Designing a minibinder against methionine--tRNA ligase

Target, methionine--tRNA ligase: MAEEISYADFERVDIRVGTIIEASPFPEARKPAFKLLIDFGPEIGIKKSSAQITVHYTLETLIGRQVLGVVNFPPRQIGPFRSEVLTLGFEDGNGAIVLAAVEQPVPNGMKMM

Starting minibinder: GLSVEEQIAHTEGYIEQLREYRAEPAEDFAKNGGSEELYRQTDRVYRKFLREADARLAELKREAAQ

Predicted starting complex, target first:
């Protein structure tokens, strides 16, 4: 278990709800992955991300899906692709990734609290 | 929070970003391994958020004029 934190520490990680508006293959990635465009609403805008989510998801099942992303990391270069957001998920019992998501629709850009 | 003027600027930039991404259909469509159905599904999502953003922008501009 990690060390205790303050509420201010939690708030420094800027986690927002967004909607996947595009998904595409990512053949340059070392592990199977998709590239994503995620709409985080007017304040944050549309951001690029990638995720190793090819086991449980198809390009079609991803479009319109709400996800959670950390929006305040520095961008990361992954080959020719500049990733701007960490899309959040969990390993299932077999090492595949399941996306973290909201249980009901939430406006794009709402901050986790 | 953002001022009304800041929200207008953000919303205008966001609308432009949505329009720019939506306008790249053929190359991105092929590159994404996409079907006609995937393209239509994607375009429906863009249209939904553009309609919502246009409505929000009109509301903000009315508020700023008060």
């Amino acid at each position: 278990m990690a060390e205790e934190i303050s509420y201010a520490d939690f708030e420094r990680v800027d986690i927002r709800v967004g909607t996947i508006i595009e998904a595409s293959p990512f053949p340059e990635a070392r592990k199977p992955a998709f590239k994503l465009l995620i709409d985080f609403g007017p304040e944050i805008g549309i951001k690029k991300s990638s995720a190793q989510i090819t086991v449980h998801y198809t390009l079609e099942t991803l479009i319109g899906r709400q996800v959670l992303g950390v929006v305040n990391f520095p961008p990361r270069q992954i080959g020719p692709f500049r990733s701007e957001v960490l899309t959040l998920g969990f390993e299932d019992g077999n090492g595949a990734i399941v996306l973290a998501a909201v249980e009901q629709p939430v406006p794009n850009g709402m901050k986790m609290m | 929070g953002l001022s009304v003027e800041e929200q207008i600027a953000h919303t205008e930039g966001y609308i432009e970003q949505l329009r720019e991404y939506r306008a790249e259909p053929a190359e991105d469509f092929a590159k994404n391994g996409g079907s006609e159905e995937l393209y239509r599904q994607t375009d429906r999502v863009y249209r939904k958020f553009l309609r919502e953003a246009d409505a929000r922008l009109a509301e903000l501009k009315r508020e700023a004029a008060q």

All structures and outcomes here were computed, so better and poorer refer to predictions, not measured affinities.

1. The first mutant combined Y14F and N32T, and its predicted binding was far weaker than that of the starting design. Binder Tyr14, in helix 1, had hydrogen-bonded to target Asp39 and lain against Asp39, Gly41 and Pro42, while binder Asn32 had rested on target Ser24. The mutant could not be placed reliably on the target. Phenylalanine lacks the hydroxyl that lets tyrosine donate a hydrogen bond to a carboxylate, which was a plausible cause, although N32T may have contributed.

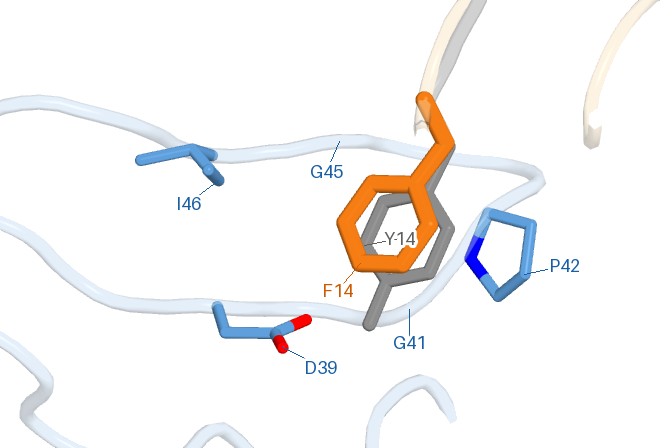
Y14F is shown near target Asp39, Gly41 and Pro42, with the old side chain in gray, the new one in orange and target residues in blue. The close-ups each come from a single predicted structure, whose polar contacts are dashed; the text goes by what most predictions agree on, which may be fewer bonds.

2. With L2Y and H10Q, the modelled interface improved. Leu2, in a binder loop, had only grazed target Glu43, whereas Tyr2 packed against it and formed a hydrogen bond. In helix 1, His10 had bonded to the backbone of the same glutamate, but Gln10 merely brushed target Pro42 and Glu43. The tyrosine's ring and hydroxyl probably more than repaid that loss, though neither mutation was tested alone. Both were carried forward in the best design so far.

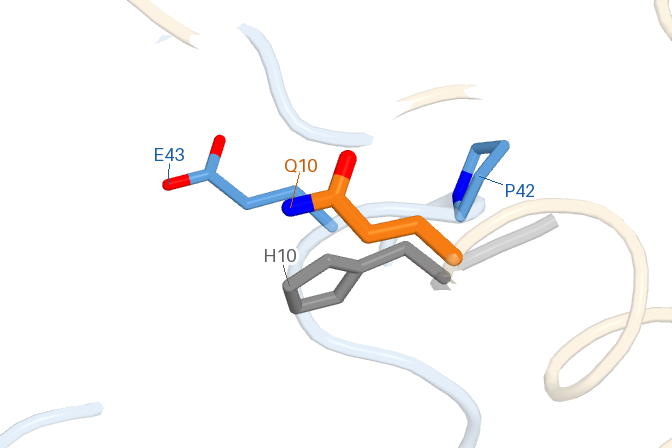
H10Q is shown beside target Pro42 and Glu43.

3. Y2N with V45H gave a much poorer predicted binder and was dropped. Asn2 kept no lasting hold on target Glu43. In helix 2, Val45 had touched target Ile21, and His45 also reached Thr19 and hydrogen-bonded to Asp39. However, binder Phe49 lost its packing against target Thr19 and Ile21, and binder Gln41 lost its bond to the backbone of target Glu60. The new contacts apparently could not replace the established ones.

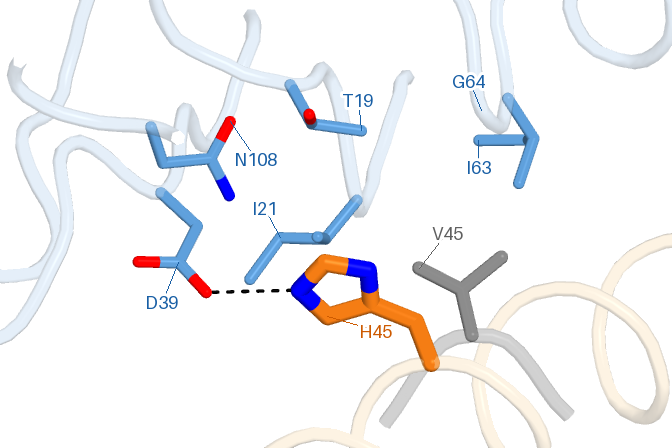
V45H is shown with target Thr19, Ile21 and Asp39.

4. The mutant carrying Q17R and Y21F, both in helix 1, came out behind in the prediction. Binder Gln17 had packed against target Ile46 and hydrogen-bonded to its backbone, while Arg17 scarcely met it. Phe21 preserved the tyrosine's contacts with target Leu37 and Ile46, and elsewhere binder Phe49 lost contact with target Asp39. The missing backbone bond made Q17R the likelier cause.

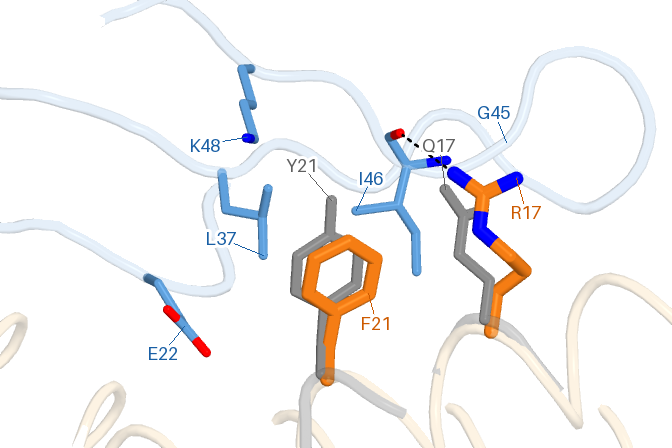
Q17R and Y21F appear near target Leu37, Ile46 and Lys48.

5. Predicted affinity was lower after S35K and Y46I. Binder Tyr46, in helix 2, had lain against target Ile21 and Glu22 and hydrogen-bonded to the glutamate; isoleucine retained only the Ile21 contact. In the binder's connecting loop, Lys35 lost the faint contact that Ser35 had made with target Glu60, despite its complementary charge. Tyrosine seemed to suit position 46 because it could serve a nonpolar and an acidic neighbour at once.

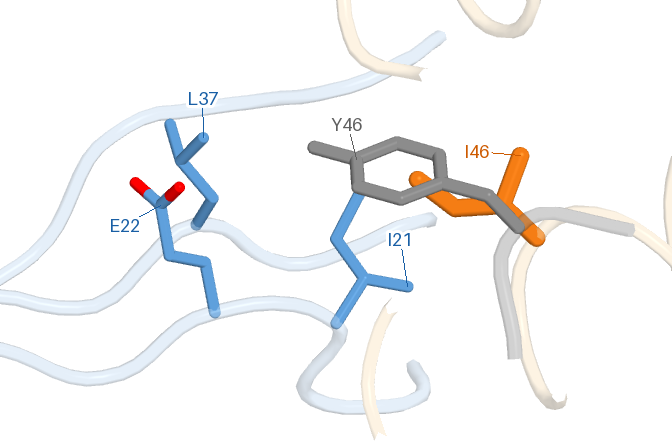
Y46I is drawn with target Ile21, Glu22 and Leu37.

6. G33V and T42L made the modelled interface deteriorate sharply. Binder Gly33 had lightly touched target Leu59, and Val33 made no stable contact. In helix 2, Thr42 had skimmed target Ile21, Glu22 and Ile63, while Leu42 settled against Ile63. These small changes did not explain so large a decline. A branched valine may have strained a loop that relied on glycine's flexibility, or leucine may have been too bulky for its site.

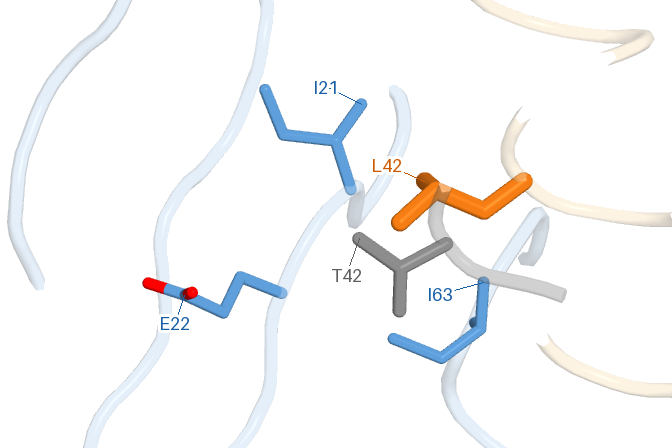
T42L is shown beside target Ile21, Glu22 and Ile63.

7. Pairing Y2P with Y21L weakened predicted binding. Proline, with no side-chain donor, gave up the hydrogen bond and packing between binder Tyr2 and target Glu43. Leu21 still met target Leu37 and Ile46, as the tyrosine had, and binder Tyr14 gained contact with target Ile46. Because that nonpolar patch stayed covered, the loss at position 2 was the more likely explanation.

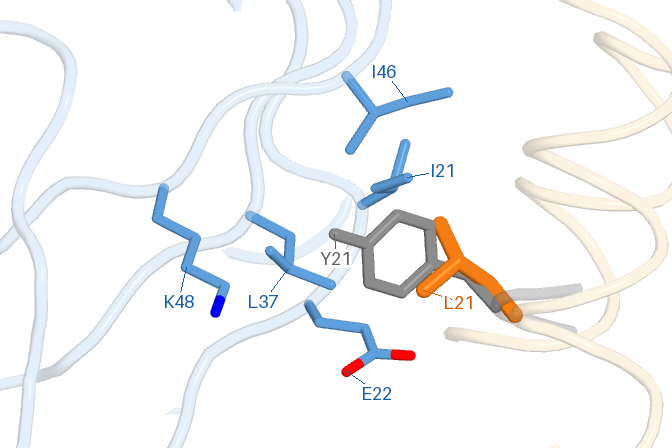
Y21L appears with target Ile21, Leu37 and Ile46.

8. Y21L was tried again, now with T42S, and the prediction was about level with the best design so far, which was retained. Leu21 kept target Ile46 but lost Leu37, and binder Tyr14 again reached target Ile46. Ser42 hydrogen-bonded to the backbone of target Ile21, which threonine had only grazed. Either leucine was an adequate substitute at position 21, or the serine offset its cost.

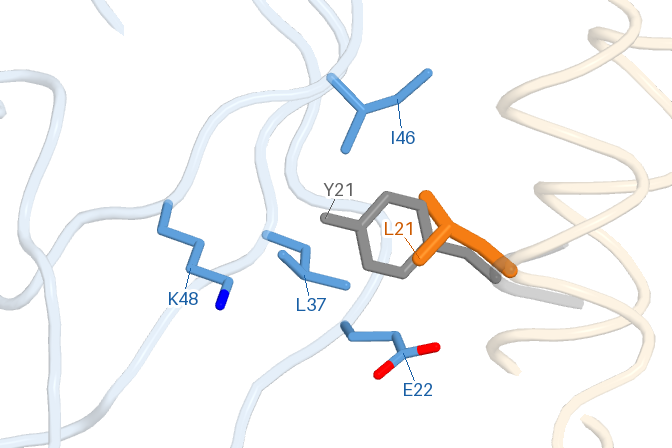
Y21L is shown near target Glu22, Leu37, Ile46 and Lys48.

9. The N32T and L38Q mutant was a poorer predicted binder. Binder position 32 remained at the fringe, near target Pro25, with either side chain. Leu38, in helix 2, had packed against target Leu59, Glu60 and Ile63, and Gln38 no longer reached Ile63. That lost packing may have mattered, but its effect could not be separated from that of placing threonine, a weak helix former, in helix 1.

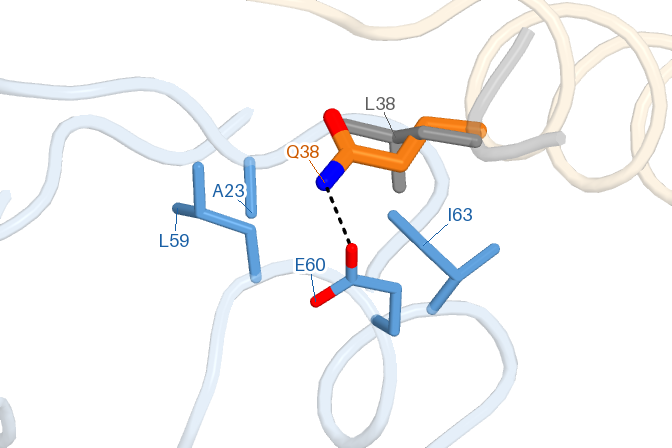
L38Q is drawn beside target Leu59, Glu60 and Ile63.

10. Y14E together with Q17M came out far behind in the prediction. No reliable binding arrangement emerged, so only the old contacts offered clues. Glutamate put a negative charge where binder Tyr14 had bonded to the acidic target Asp39, and methionine lacked the amide with which binder Gln17 could bond to the backbone of target Ile46. Charge repulsion and lost hydrogen bonding could both have contributed.

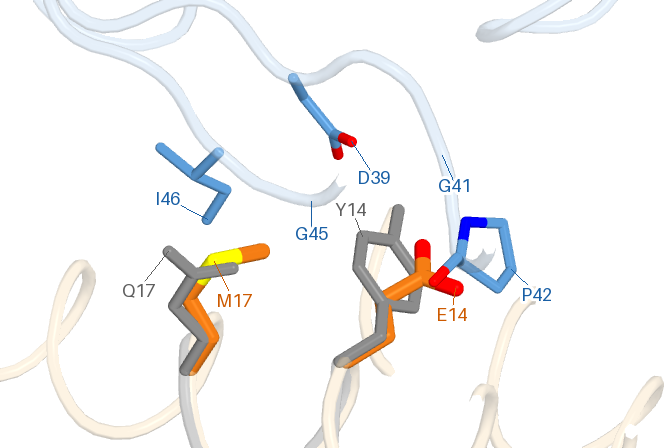
Y14E and Q17M are laid onto the earlier design's pose, near target Asp39, Pro42 and Ile46.

11. T42S and V45F, both in helix 2, gave higher predicted affinity. Ser42 replaced threonine's glancing contacts with a hydrogen bond to the backbone of target Ile21. Where binder Val45 had touched Ile21, the larger Phe45 lay across target Ile63 and Gly64; a glycine leaves backbone exposed on which a flat ring can rest. Binder Thr42 had gained a bond to the same backbone in mutants 3, 5 and 9 without rescuing them, so the ring may have been important, although the credit belonged to the pair. This became the best design so far.

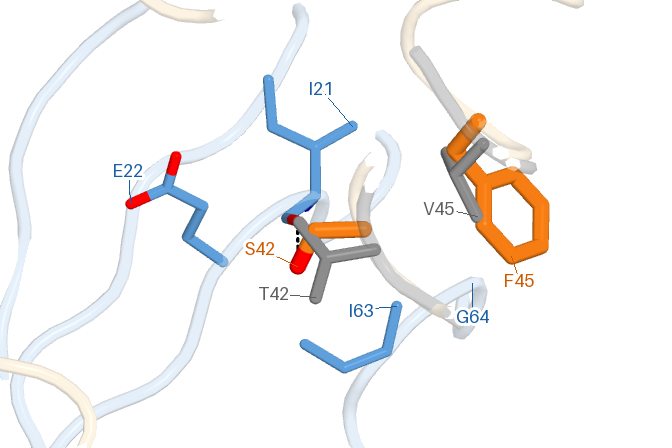
T42S and V45F are shown with target Ile21, Ile63 and Gly64.

12. After Y14M and K31N, predicted binding was far weaker. The model gave no trustworthy placement for the binder. Its Lys31, in helix 1, had only brushed target Ser24 and Pro25, so suspicion fell on position 14. Flexible methionine offered neither a hydroxyl for target Asp39 nor a rigid ring to lay over Gly41 and Pro42.

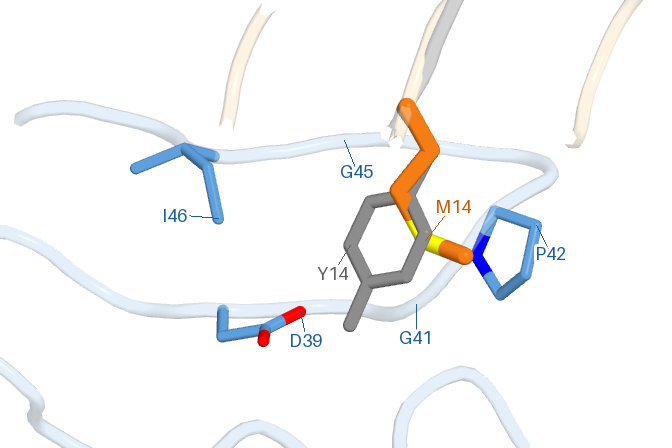
Y14M is superimposed on the earlier design's pose, beside target Asp39, Gly41 and Pro42.

13. Combining Q17M with F49N produced a much poorer predicted binder. Its position on the target was also uncertain. Binder Phe49, in helix 2, had covered target Thr19, Ile21 and Asp39, a surface that a small, polar asparagine probably could not span. Methionine again removed the amide suited to the backbone of target Ile46. Either change might have done the damage.

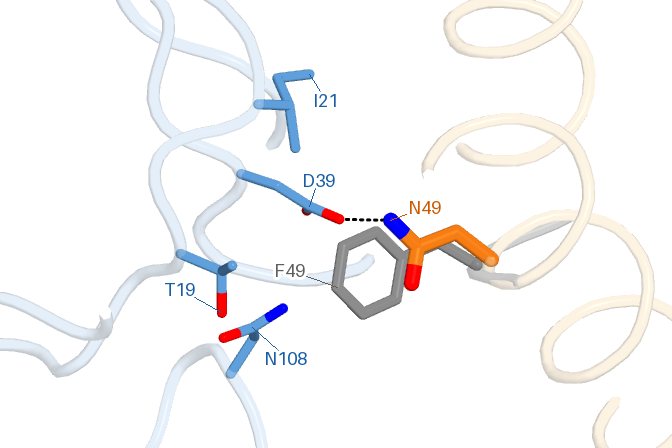
F49N appears with target Thr19, Ile21 and Asp39.

14. L38N and Q41N left predicted affinity essentially unchanged and were not kept. Binder Leu38 had by now been contacting target Leu59 and Glu60, and Asn38 met Glu60 and Ile63 instead. The shorter Asn41 lost glutamine's bond to the backbone of target Glu60 but stayed against Ile63. This part of helix 2 seemed tolerant, which cautioned against reading mutant 9 as proof that position 38 had to be nonpolar.

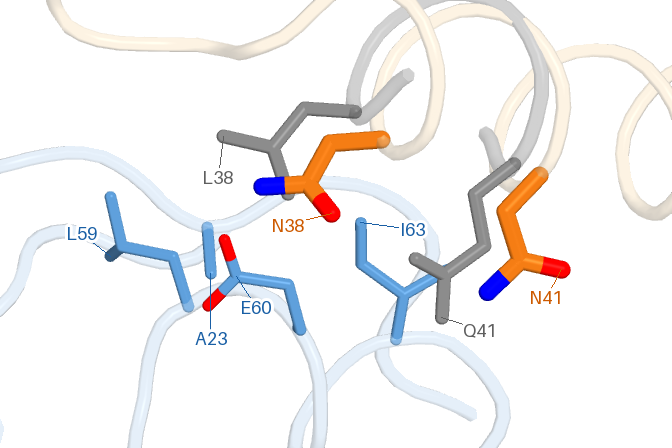
L38N and Q41N are drawn near target Leu59, Glu60 and Ile63.

15. With Y14F and D28K, the modelled interface deteriorated greatly. Binder Asp28, in helix 1, had sat near the similarly charged target Glu22, so lysine might have relieved a repulsion. Instead the binder shifted: Phe14 left target Asp39, Gly41 and Pro42 for Pro107, Lys28 only grazed target Glu43, and Gln41 lost its bond to the backbone of target Glu60. Y14F had now fared badly with different partners, suggesting that the hydroxyl helped hold the binder in place.

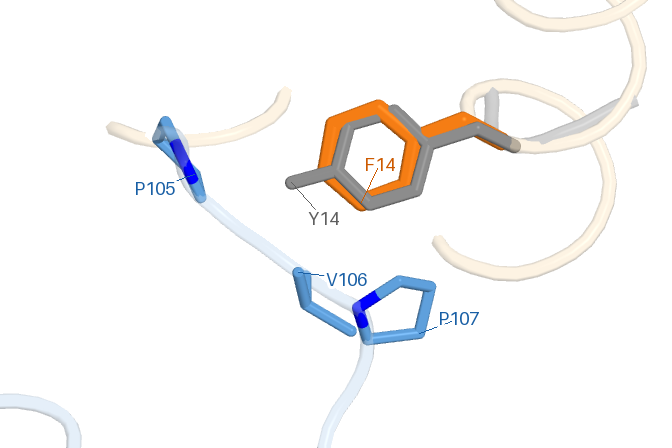
Y14F is shown near target Pro105, Val106 and Pro107, with the old binder laid onto the new pose.

16. Y2L plus F45A lowered predicted affinity. Leu2 did not maintain the tyrosine's contact with target Glu43, although binder Gln10 now packed against Pro42 and Glu43. Ala45 touched target Ile21 but no longer covered Ile63 and Gly64, and the bond from binder Gln41 to the backbone of target Glu60 disappeared. Both mutations removed an aromatic ring from the interface, and both may have carried a cost.

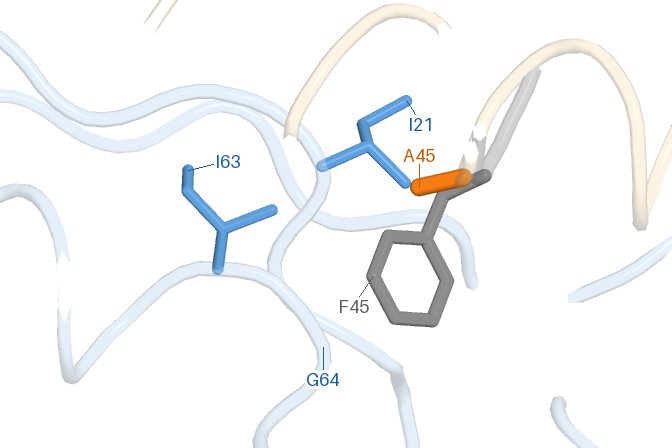
F45A is shown beside target Ile21, Ile63 and Gly64.

17. The mutant with P25L and K31S, both in helix 1, came out ahead in the prediction and was kept. Binder Pro25 had made no lasting contact, whereas Leu25 packed against target Glu22. Ser31 gave up the lysine's light touch on target Ser24 and Pro25, and binder Glu37 came close to the like-charged target Glu60. Leucine may have helped through its packing and by restoring the backbone NH that proline denies a helix, but its effect was not isolated.

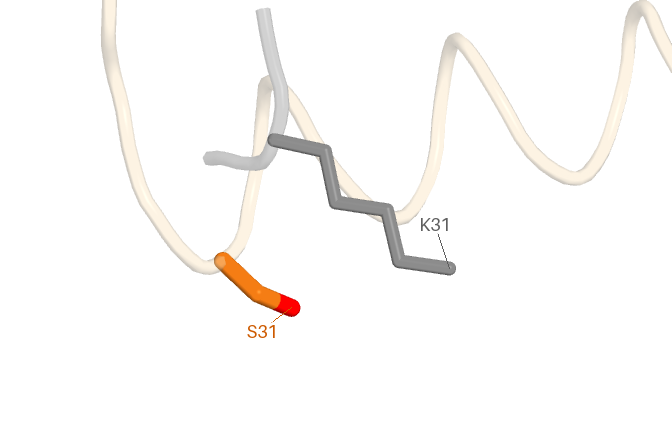
K31S is shown with the old binder laid onto the new pose and no target residue near enough to draw.

Mutant 17 was the best design overall. It carried L2Y, H10Q, P25L, K31S, T42S and V45F, had a confidently modelled interface, and was a far better predicted binder than the starting design.

Final sequence: GYSVEEQIAQTEGYIEQLREYRAELAEDFASNGGSEELYRQSDRFYRKFLREADARLAELKREAAQ

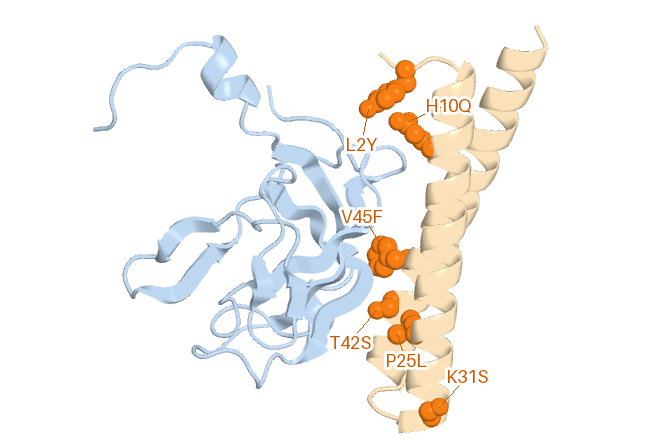
The whole final complex is shown with the target in pale blue, the binder in pale orange and the side chains that differ from the start as orange spheres.

Against this target, the predictions favored tyrosines that could both pack against and hydrogen-bond to acidic residues: binder Tyr14 with target Asp39, binder Tyr2 with target Glu43, and binder Tyr46 with target Glu22. Every mutant that replaced one of them fell behind, always by a wide margin for Tyr14, although each carried a second mutation.

They also favored large nonpolar surfaces over the neighbouring patches, with binder Phe45 on target Ile63 and Gly64, binder Phe49 on target Thr19 and Ile21, and binder Leu18 and Tyr21 around target Ile46. Leucine appeared tolerable at binder position 21 and useful at 25. For hydrogen bonds to the target's backbone, the preferred design used glutamine at 17 and a small serine at 42, while positions 38 and 41 accepted asparagines together.

The changes to avoid, as far as paired mutations could show, were removing those tyrosine hydroxyls, shrinking the rings at binder positions 45 and 49, replacing Gln17, and adding bulk at 33 and 42 together. A new hydrogen bond or a complementary charge did not improve predicted binding when the same mutant gave up one of the anchoring tyrosines.